User: What are the target and the starting design, and how do they sit together?

Model: The target is an ASCH domain-containing protein from Eubacteriales, possibly a single domain of it: MRTMLLSFKPKWYNLIKDGSKIFEYRRTFPDEEIMAYMYVSSPMKQIVGKIRLGRKIDINTWKEKYKDDGEVSERIDEYLEKHTYAMPILSFQMTKEINLETLRKFDSKFVCPQMYYYLENYPKLFEFIETNASEIGKLKVNSFDKISKEDICRQEY

The starting design is a helical minibinder: GLEGHSPAELERAMAALQRAYEYFVQNPEEREKPPVAEFMRQLEQAEDENDMLRVFGAFARQHPQYLGFLDDPADLALPKSLQ

Predicted starting complex, target first:
């Protein structure tokens, strides 16, 4: 399993942290299970934790499954305007924050990921993050045994 | 707009964007050049992936000379068609 430094907007981070958001959505994503250090973009500009993402699901497969539910189908169509794939958020672990100032003291030319980096391609950065991102609190685990239709392409939290 | 493009085209354009971003991350001398620096600043301000594609499209049209590492002509032509 490869490790990413993966960018998130602050609003999505808050929903992942409180457990209400159980799918991550992207237009493109690798077809593999991923461990990711979560980099939360402006205004936070910091690494805040680790997220485990399951293998991507093509949202179009949900169109067929929910074709007879008008409300769900409409949400799926709206999501498909911006995304193609959904990744189950298997777990979230808070860690000691590593802000952009700290990252730039480590490497003055550090650039935050637009979408993601594979940290195996940046071994000094990977070691720095692993050493400094001490785990805080409990691992939050989401269950996918029974997925309600309200969790599919959810618009309101 | 992006409405004139298939999901497969937009996915390919996002893949090309990811390659371009990583190229500039790995090549500091290139990303210090003003058009590339501005491109990367605009990407940081992007609200969502569609906004990222619009930023990439504008960059590809205005400054294609910085995207020579994209060997497949379609990987350059497709971003140029984005609005």
């Amino acid at each position: 399993m490869r490790t990413m430094l993966l960018s998130f907007k602050p609003k999505w981070y808050n929903l992942i942290k409180d457990g209400s958001k159980i799918f991550e959505y992207r237009r493109t994503f690798p077809d593999e299970e991923i461990m990711a250090y979560m980099y939360v973009s402006s205004p936070m500009k910091q690494i805040v934790g680790k997220i485990r993402l399951g293998r991507k699901i093509d949202i179009n497969t949900w169109k067929e499954k929910y074709k007879d539910d008008g409300e769900v189908s409409e949400r799926i169509d709206e999501y498909l305007e911006k995304h193609t794939y959904a990744m189950p958020i298997l777990s979230f672990q808070m860690t000691k924050e590593i802000n952009l100032e700290t990252l730039r003291k480590f490497d003055s030319k550090f650039v935050c990921p637009q979408m993601y980096y594979y940290l195996e391609n940046y071994p000094k950065l990977f070691e720095f993050i692993e050493t400094n991102a001490s785990e805080i609190g409990k691992l939050k685990v989401n269950s996918f045994d029974k997925i309600s239709k309200e969790d599919i392409c959810r618009q309101e939290y | 707009g992006l409405e004139g493009h298939s999901p497969a085209e937009l996915e390919r354009a996002m893949a090309a964007l990811q390659r371009a971003y990583e190229y500039f991350v790995q090549n500091p001398e290139e990303r210090e050049k003003p058009p590339v620096a501005e491109f990367m600043r605009q990407l940081e301000q992007a609200e969502d992936e569609n906004d990222m594609l619009r930023v990439f499209g504008a960059f590809a049209r205005q400054h294609p000379q910085y995207l020579g590492f994209l060997d497949d002509p379609a990987d350059l032509a497709l971003p140029k068609s984005l609005q």

Structures and binding outcomes here are all computed, not measured. The binder's first helix supplies much of the interface. Its Leu10, Glu11 and Met14 meet a target patch made of Arg27, Thr28, Tyr85 and Met115, while its Gln18, Tyr21 and Val25 follow the target stretch from Val111 to Tyr117. From later helices, binder Arg31 reaches target Lys109, and binder Asn50 hydrogen-bonds to target Arg27.

User: Taking that as the baseline, does the Y23H+D71K+P79I variant bind more tightly?

Model: Yes, it is predicted to, and it becomes the baseline. None of these binder positions, in the first helix, a loop and the last helix, has steady target contact before or after. Elsewhere, binder Arg31 loses its hydrogen bond to the target's Lys109 backbone, and binder Leu43 eases off target Gln114. The contacts don't explain the gain, and no single swap can be credited.

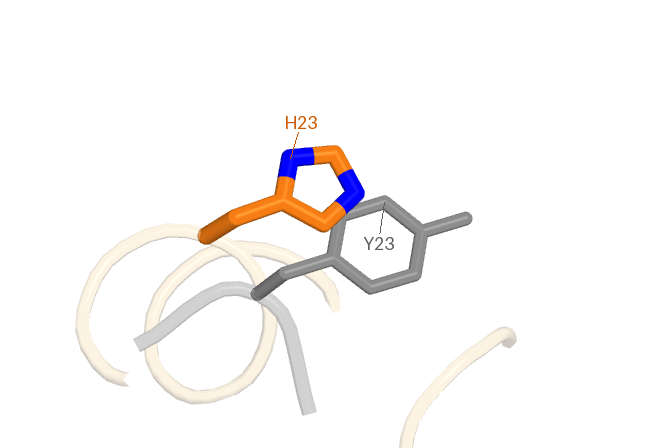
Y23H is shown with the old side chain in gray and the new in orange; target residues, blue in these close-ups, are too distant to appear. These views use one predicted model apiece and draw its polar contacts as dashes; a bond that most other predictions lack is treated as absent in the text.

User: Tell me what E22Y+R31K+E44H does to affinity.

Model: It sharply lowers predicted affinity, leaving no reliable bound arrangement. In the baseline, binder Glu22 grazes target Tyr116 to Tyr118, Arg31 rests against target Val111, and Glu44 meets target Gln114, hydrogen-bonding through the backbone. New rings might crowd these sites, but the cause can't be separated out.

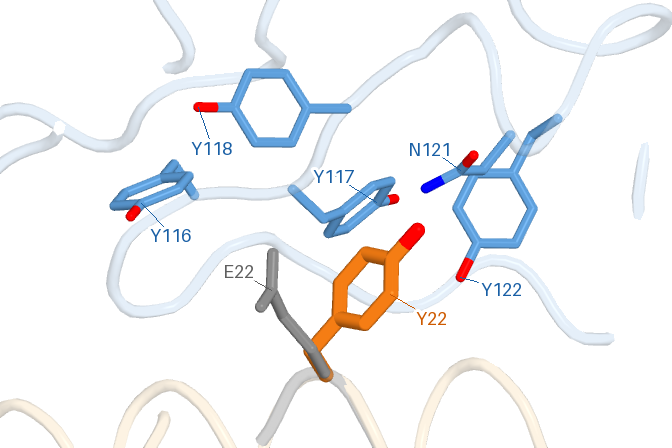
E22Y is shown near target Tyr116, Tyr117, Tyr118 and Tyr122, with the variant laid onto the earlier pose.

User: What is the expected affinity change for Q18N?

Model: A decrease. Binder Gln18, in the first helix, lies against target Met115 and Tyr116 and hydrogen-bonds to the Tyr116 backbone. Asparagine keeps only the Met115 contact, probably because its amide sits one carbon short. New hydrogen bonds from binder Glu22 and Gln26 to target Tyr122 don't make up the loss.

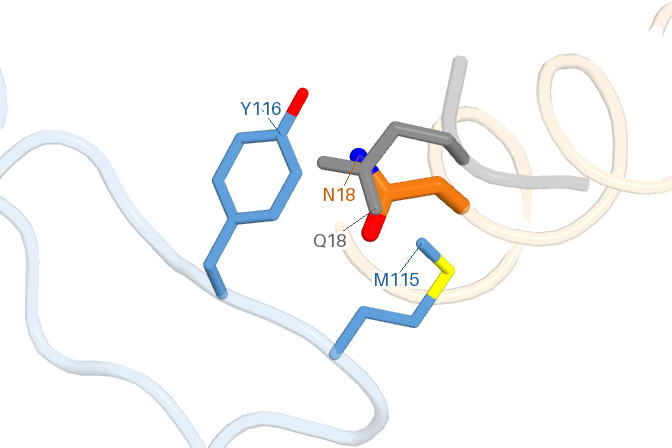
Q18N is shown beside target Met115 and Tyr116.

User: Is Y21N a stronger binder than the baseline, or a weaker one?

Model: Neither; it is modelled as about equivalent, so the baseline stays. Binder Tyr21, in the first helix, touches target Val111, Pro113, Gln114 and Tyr117 and hydrogen-bonds to the backbone of Cys112 and Gln114. Asparagine keeps only a contact with Gln114. Binder Arg31 regains its bond to target Lys109 and binder Leu43 returns to Gln114, which may compensate.

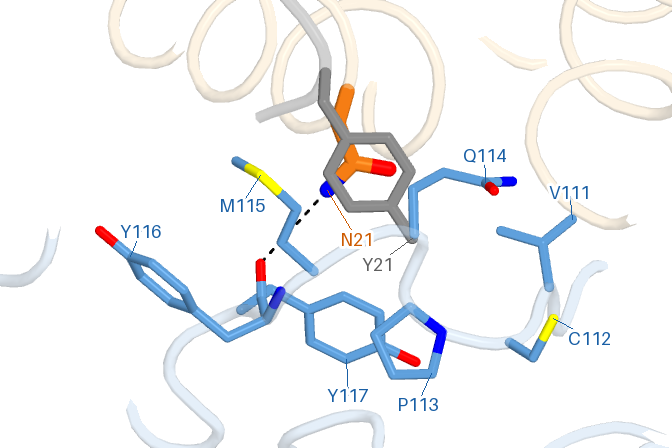
Y21N is shown along the target stretch from Val111 to Tyr117.

User: Does L10V+L17K+E22D undermine what the baseline does well?

Model: Yes, severely: no dependable complex is predicted. All three sit in the binder's first helix, where Leu10 leans on target Arg27, Leu17 on target Met115, and Glu22 skims target Tyr116 to Tyr118. Putting a charge against methionine could be costly, and valine and aspartate are poorer helix formers, but no swap is isolated.

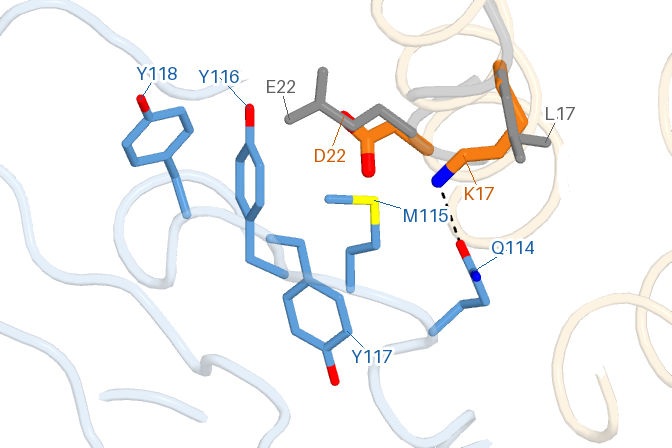
E22D and L17K are shown near target Gln114 to Tyr118.

User: Does L43I bind more tightly than the baseline?

Model: No, predicted binding is weaker. Binder Leu43, in the third helix, only brushes target Gln114, whereas isoleucine settles against it. That closer contact doesn't explain the loss. Isoleucine branches next to the backbone and may fit this helix less comfortably.

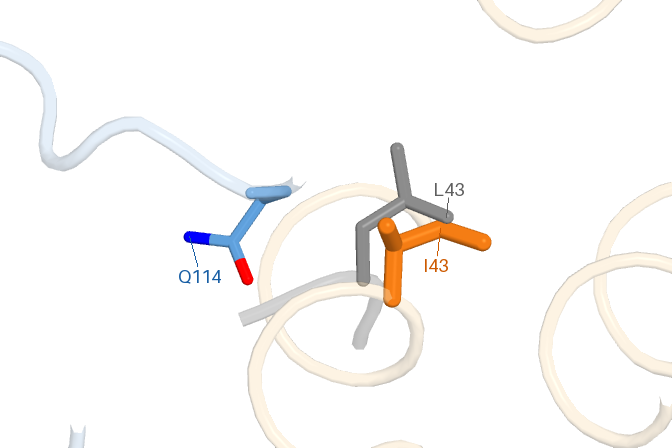
L43I is shown next to target Gln114.

User: What does E47I do to affinity?

Model: It leaves predicted affinity about unchanged. Binder Glu47 sits in a loop and has only glancing contact with target Lys9, as does isoleucine. Despite the nearby positive charge, the acid seems to contribute little.

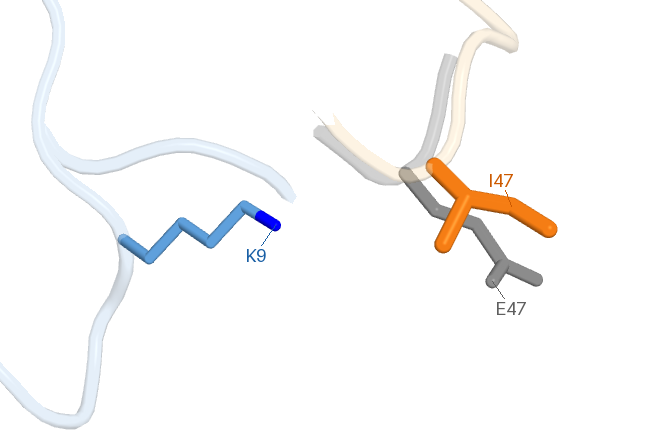
E47I is shown near target Lys9.

User: What change is expected for E11T+M14I+E49R?

Model: A large decrease in predicted affinity, with no convincing docked position. In the binder's first helix, Glu11 hydrogen-bonds to target Tyr85, and Met14 nestles among target Arg27, Thr28 and Met115. Binder Glu49, in the fourth helix, lies at the edge of target Arg26, Arg27 and Lys82. Arginine might be repelled there, and isoleucine lacks methionine's flexible reach, though the blame can't be divided.

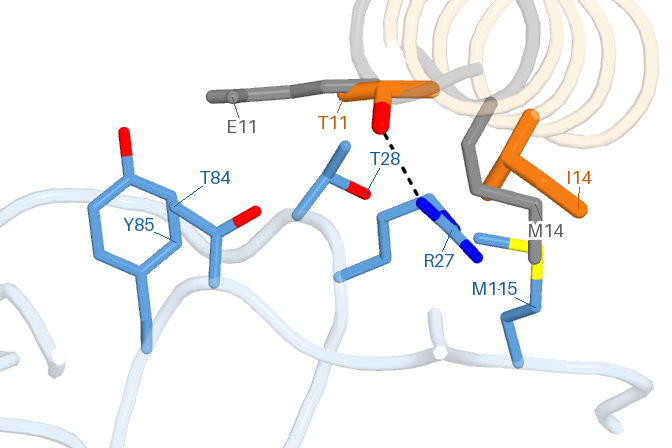
E11T and M14I are shown with target Arg27, Thr28, Thr84, Tyr85 and Met115.

User: Which describes Q26E better, stronger or weaker?

Model: Neither; its computed binding matches the baseline's fairly closely. At the end of the binder's first helix, glutamine and glutamate both just graze target Asn121 and Tyr122, so the added charge has no clear partner. Binder Arg31 recovers its hydrogen bond to target Lys109 without evident benefit.

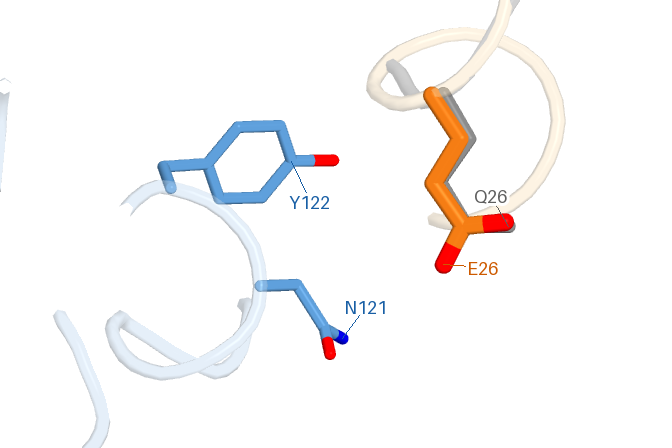
Q26E is shown near target Asn121 and Tyr122.

User: Does L10D undermine the baseline?

Model: Yes, it weakens predicted binding. Binder Leu10 rests against target Arg27, and aspartate stays in contact but forms no salt bridge. Arginine has a hydrocarbon stem as well as a charged tip, and that stem may be better served by leucine's nonpolar surface.

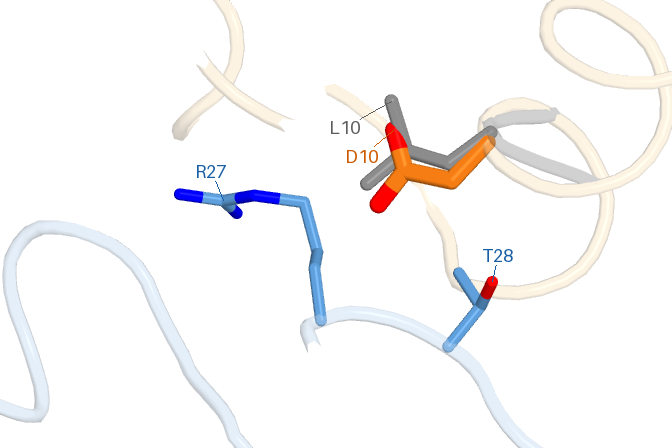
L10D is shown by target Arg27 and Thr28, with the old binder laid onto the new pose.

User: Does L10Q+Y21R+L43H bind more tightly?

Model: No, it is predicted to be far weaker, with no trustworthy placement on the target. It puts polar side chains where binder Leu10 meets target Arg27, Tyr21 lines the target's loop around Pro113, and Leu43 approaches target Gln114. Single swaps at positions 10 and 43 have already cost something, but those used other residues, so the culprit here is uncertain.

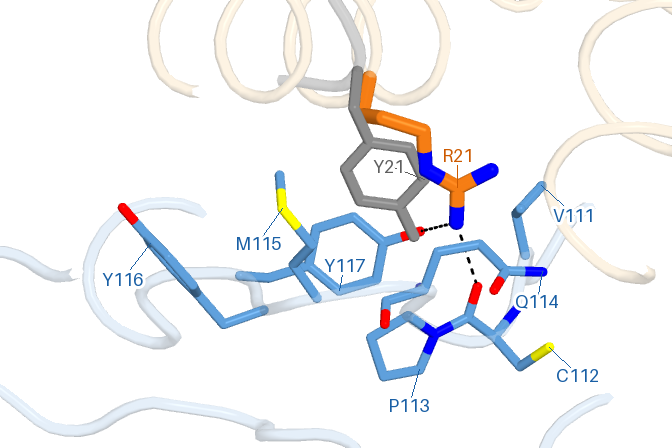
Y21R is shown against target Val111 to Tyr117.

User: Tell me what Q18Y does to affinity.

Model: It lowers it in the prediction. Tyrosine keeps the binder's contacts with target Met115 and Tyr116 and adds Thr28, but loses the hydrogen bond to the Tyr116 backbone. Binder Met14 also comes away from Met115. Since asparagine loses the same bond, glutamine's well-placed amide probably matters more than extra bulk.

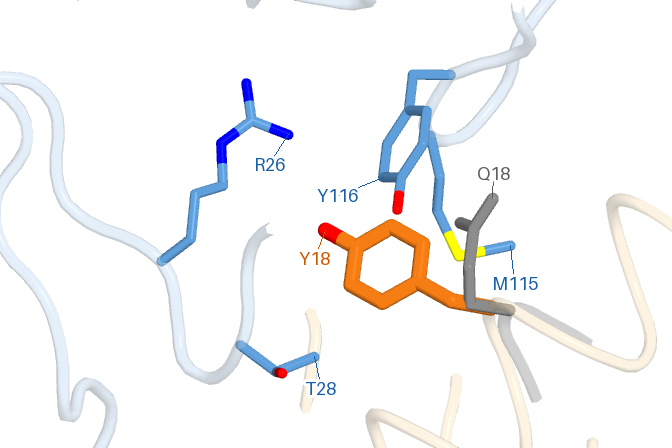
Q18Y is shown among target Arg26, Thr28, Met115 and Tyr116.

User: What is the expected affinity change for Q26A?

Model: An increase, and this variant becomes the baseline. Where binder Gln26 only skirts target Asn121 and Tyr122, Ala26 hydrogen-bonds to Tyr122 through its backbone. A small, helix-friendly side chain may let the helix end settle closer. Binder Ala46 loses a backbone bond to target Lys9, and binder Arg31 regains its bond to target Lys109. The latter also happens with Q26E, so it is unlikely to explain the gain alone.

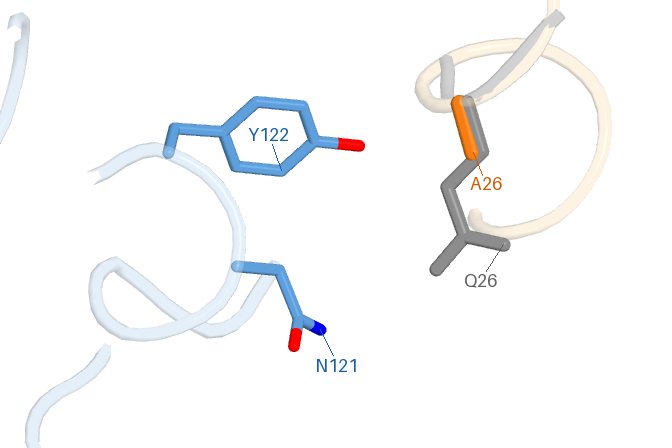
Q26A is shown near target Asn121 and Tyr122.

User: Is L17M+E44V+N50Y stronger or weaker than this baseline?

Model: Much weaker, by prediction. Binder Met17 keeps leucine's contact with target Met115, but Val44 touches target Cys112 instead of Gln114. Binder Tyr50 has no steady contact, giving up asparagine's hydrogen bond to target Arg27, and binder Met14 also leaves Arg27. A looser hold on that arginine is a plausible cause, though the swaps aren't separated.

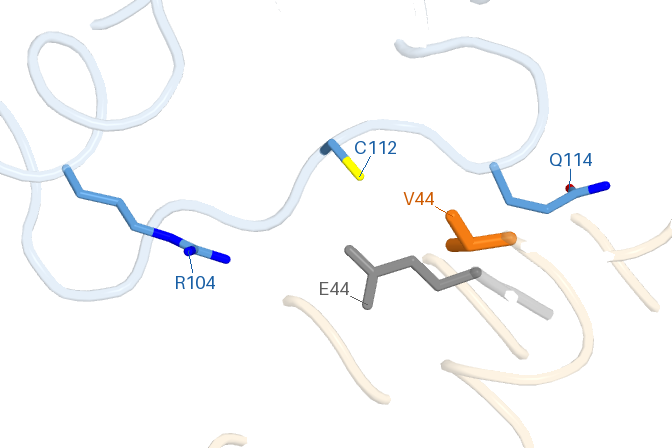
E44V is shown with target Arg104, Cys112 and Gln114.

User: Does E11S undermine the baseline?

Model: No, its predicted binding keeps pace, and the swap isn't carried forward. Binder Glu11 touches and hydrogen-bonds to target Tyr85. The shorter serine bonds instead to target Thr84 and the Arg27 backbone, apparently an even trade.

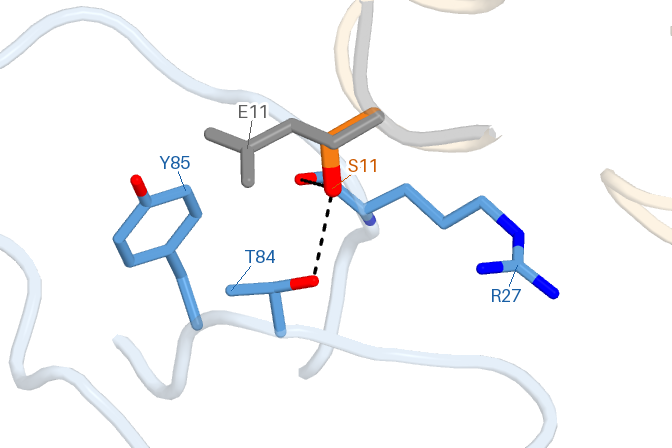
E11S is shown with target Arg27, Thr84 and Tyr85.

User: Does L10W+Q18F+R31E bind more tightly?

Model: No, modelled binding is far weaker, and the binder finds no well-defined position. Tryptophan adds bulk where binder Leu10 meets target Arg27. Phenylalanine can't make Gln18's hydrogen bond to the target's Tyr116 backbone, nor can glutamate donate Arg31's to the Lys109 backbone. Any of these could contribute.

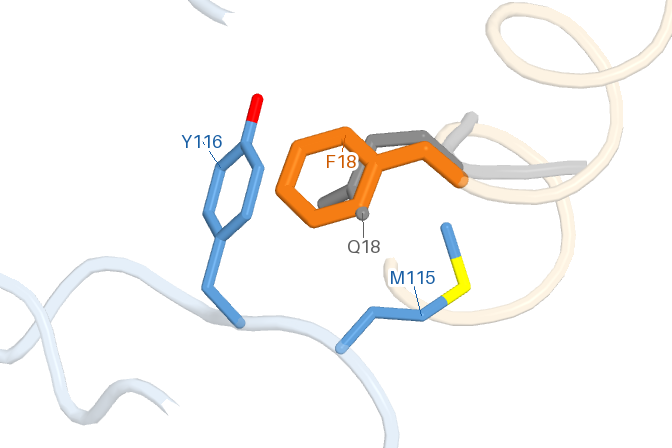
Q18F is shown by target Met115 and Tyr116, with the variant laid onto the earlier pose.

User: What does P28I do to affinity?

Model: It lowers predicted affinity greatly. Binder Pro28, at the start of the second helix, hardly meets target Lys109. Isoleucine makes fuller contact, but binder Leu17 and Tyr21 lose target Met115, and Tyr21 loses its bond to the Gln114 backbone. Proline's rigid ring may set the turn that keeps the first helix in place.

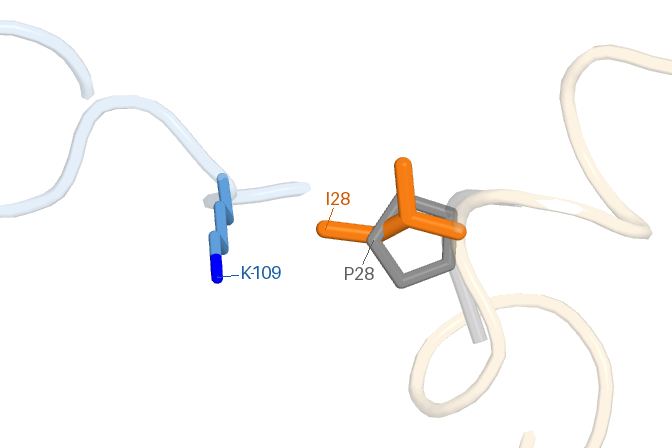
P28I is shown near target Lys109, with the old binder laid onto the new pose.

User: Which design comes out best overall?

Model: The one carrying Y23H+Q26A+D71K+P79I: GLEGHSPAELERAMAALQRAYEHFVANPEEREKPPVAEFMRQLEQAEDENDMLRVFGAFARQHPQYLGFLKDPADLALIKSLQ

It is predicted to bind far better than the starting design, and its modelled interface is confident.

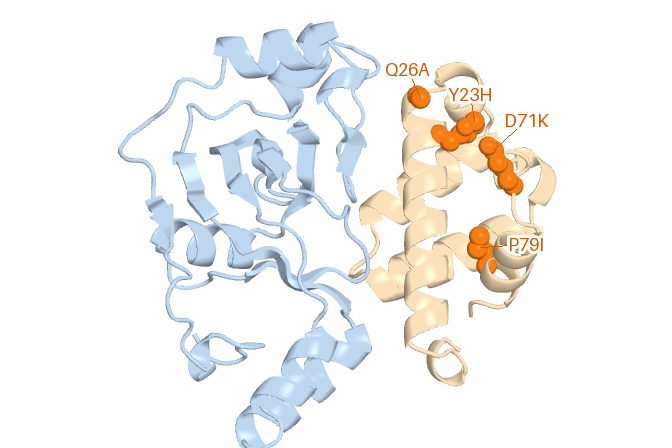
The final complex has the target in pale blue, the binder in pale orange, and side chains that differ from the start as orange spheres.

User: So what does this target want from a binder?

Model: The predictions favor a helix running from target Arg27 past Met115 to Tyr122. On the binder, the clearest preferences are nonpolar Leu10 against Arg27, Gln18 with the reach to bond to the Tyr116 backbone, and small Ala26 beside Tyr122. Proline is favored at 28, probably for shape, and leucine over isoleucine at 43.

Binder Met14, Leu17 and Val25 supply further nonpolar contact, while Arg31, Glu44 and Asn50 meet target Lys109, Gln114 and Arg27, though none is tested alone. Other binder positions have some freedom: 11 accepts glutamate or serine as a hydrogen-bonding partner, 21 tolerates asparagine despite tyrosine's broad contact, and 47 takes isoleucine.

The predictions argue against aspartate at 10, a shorter or aromatic side chain at 18, and changing several interface residues at once. They also warn against chasing contact for its own sake, since Tyr18, Ile28 and Ile43 each touch more of the target locally and each lowers predicted affinity.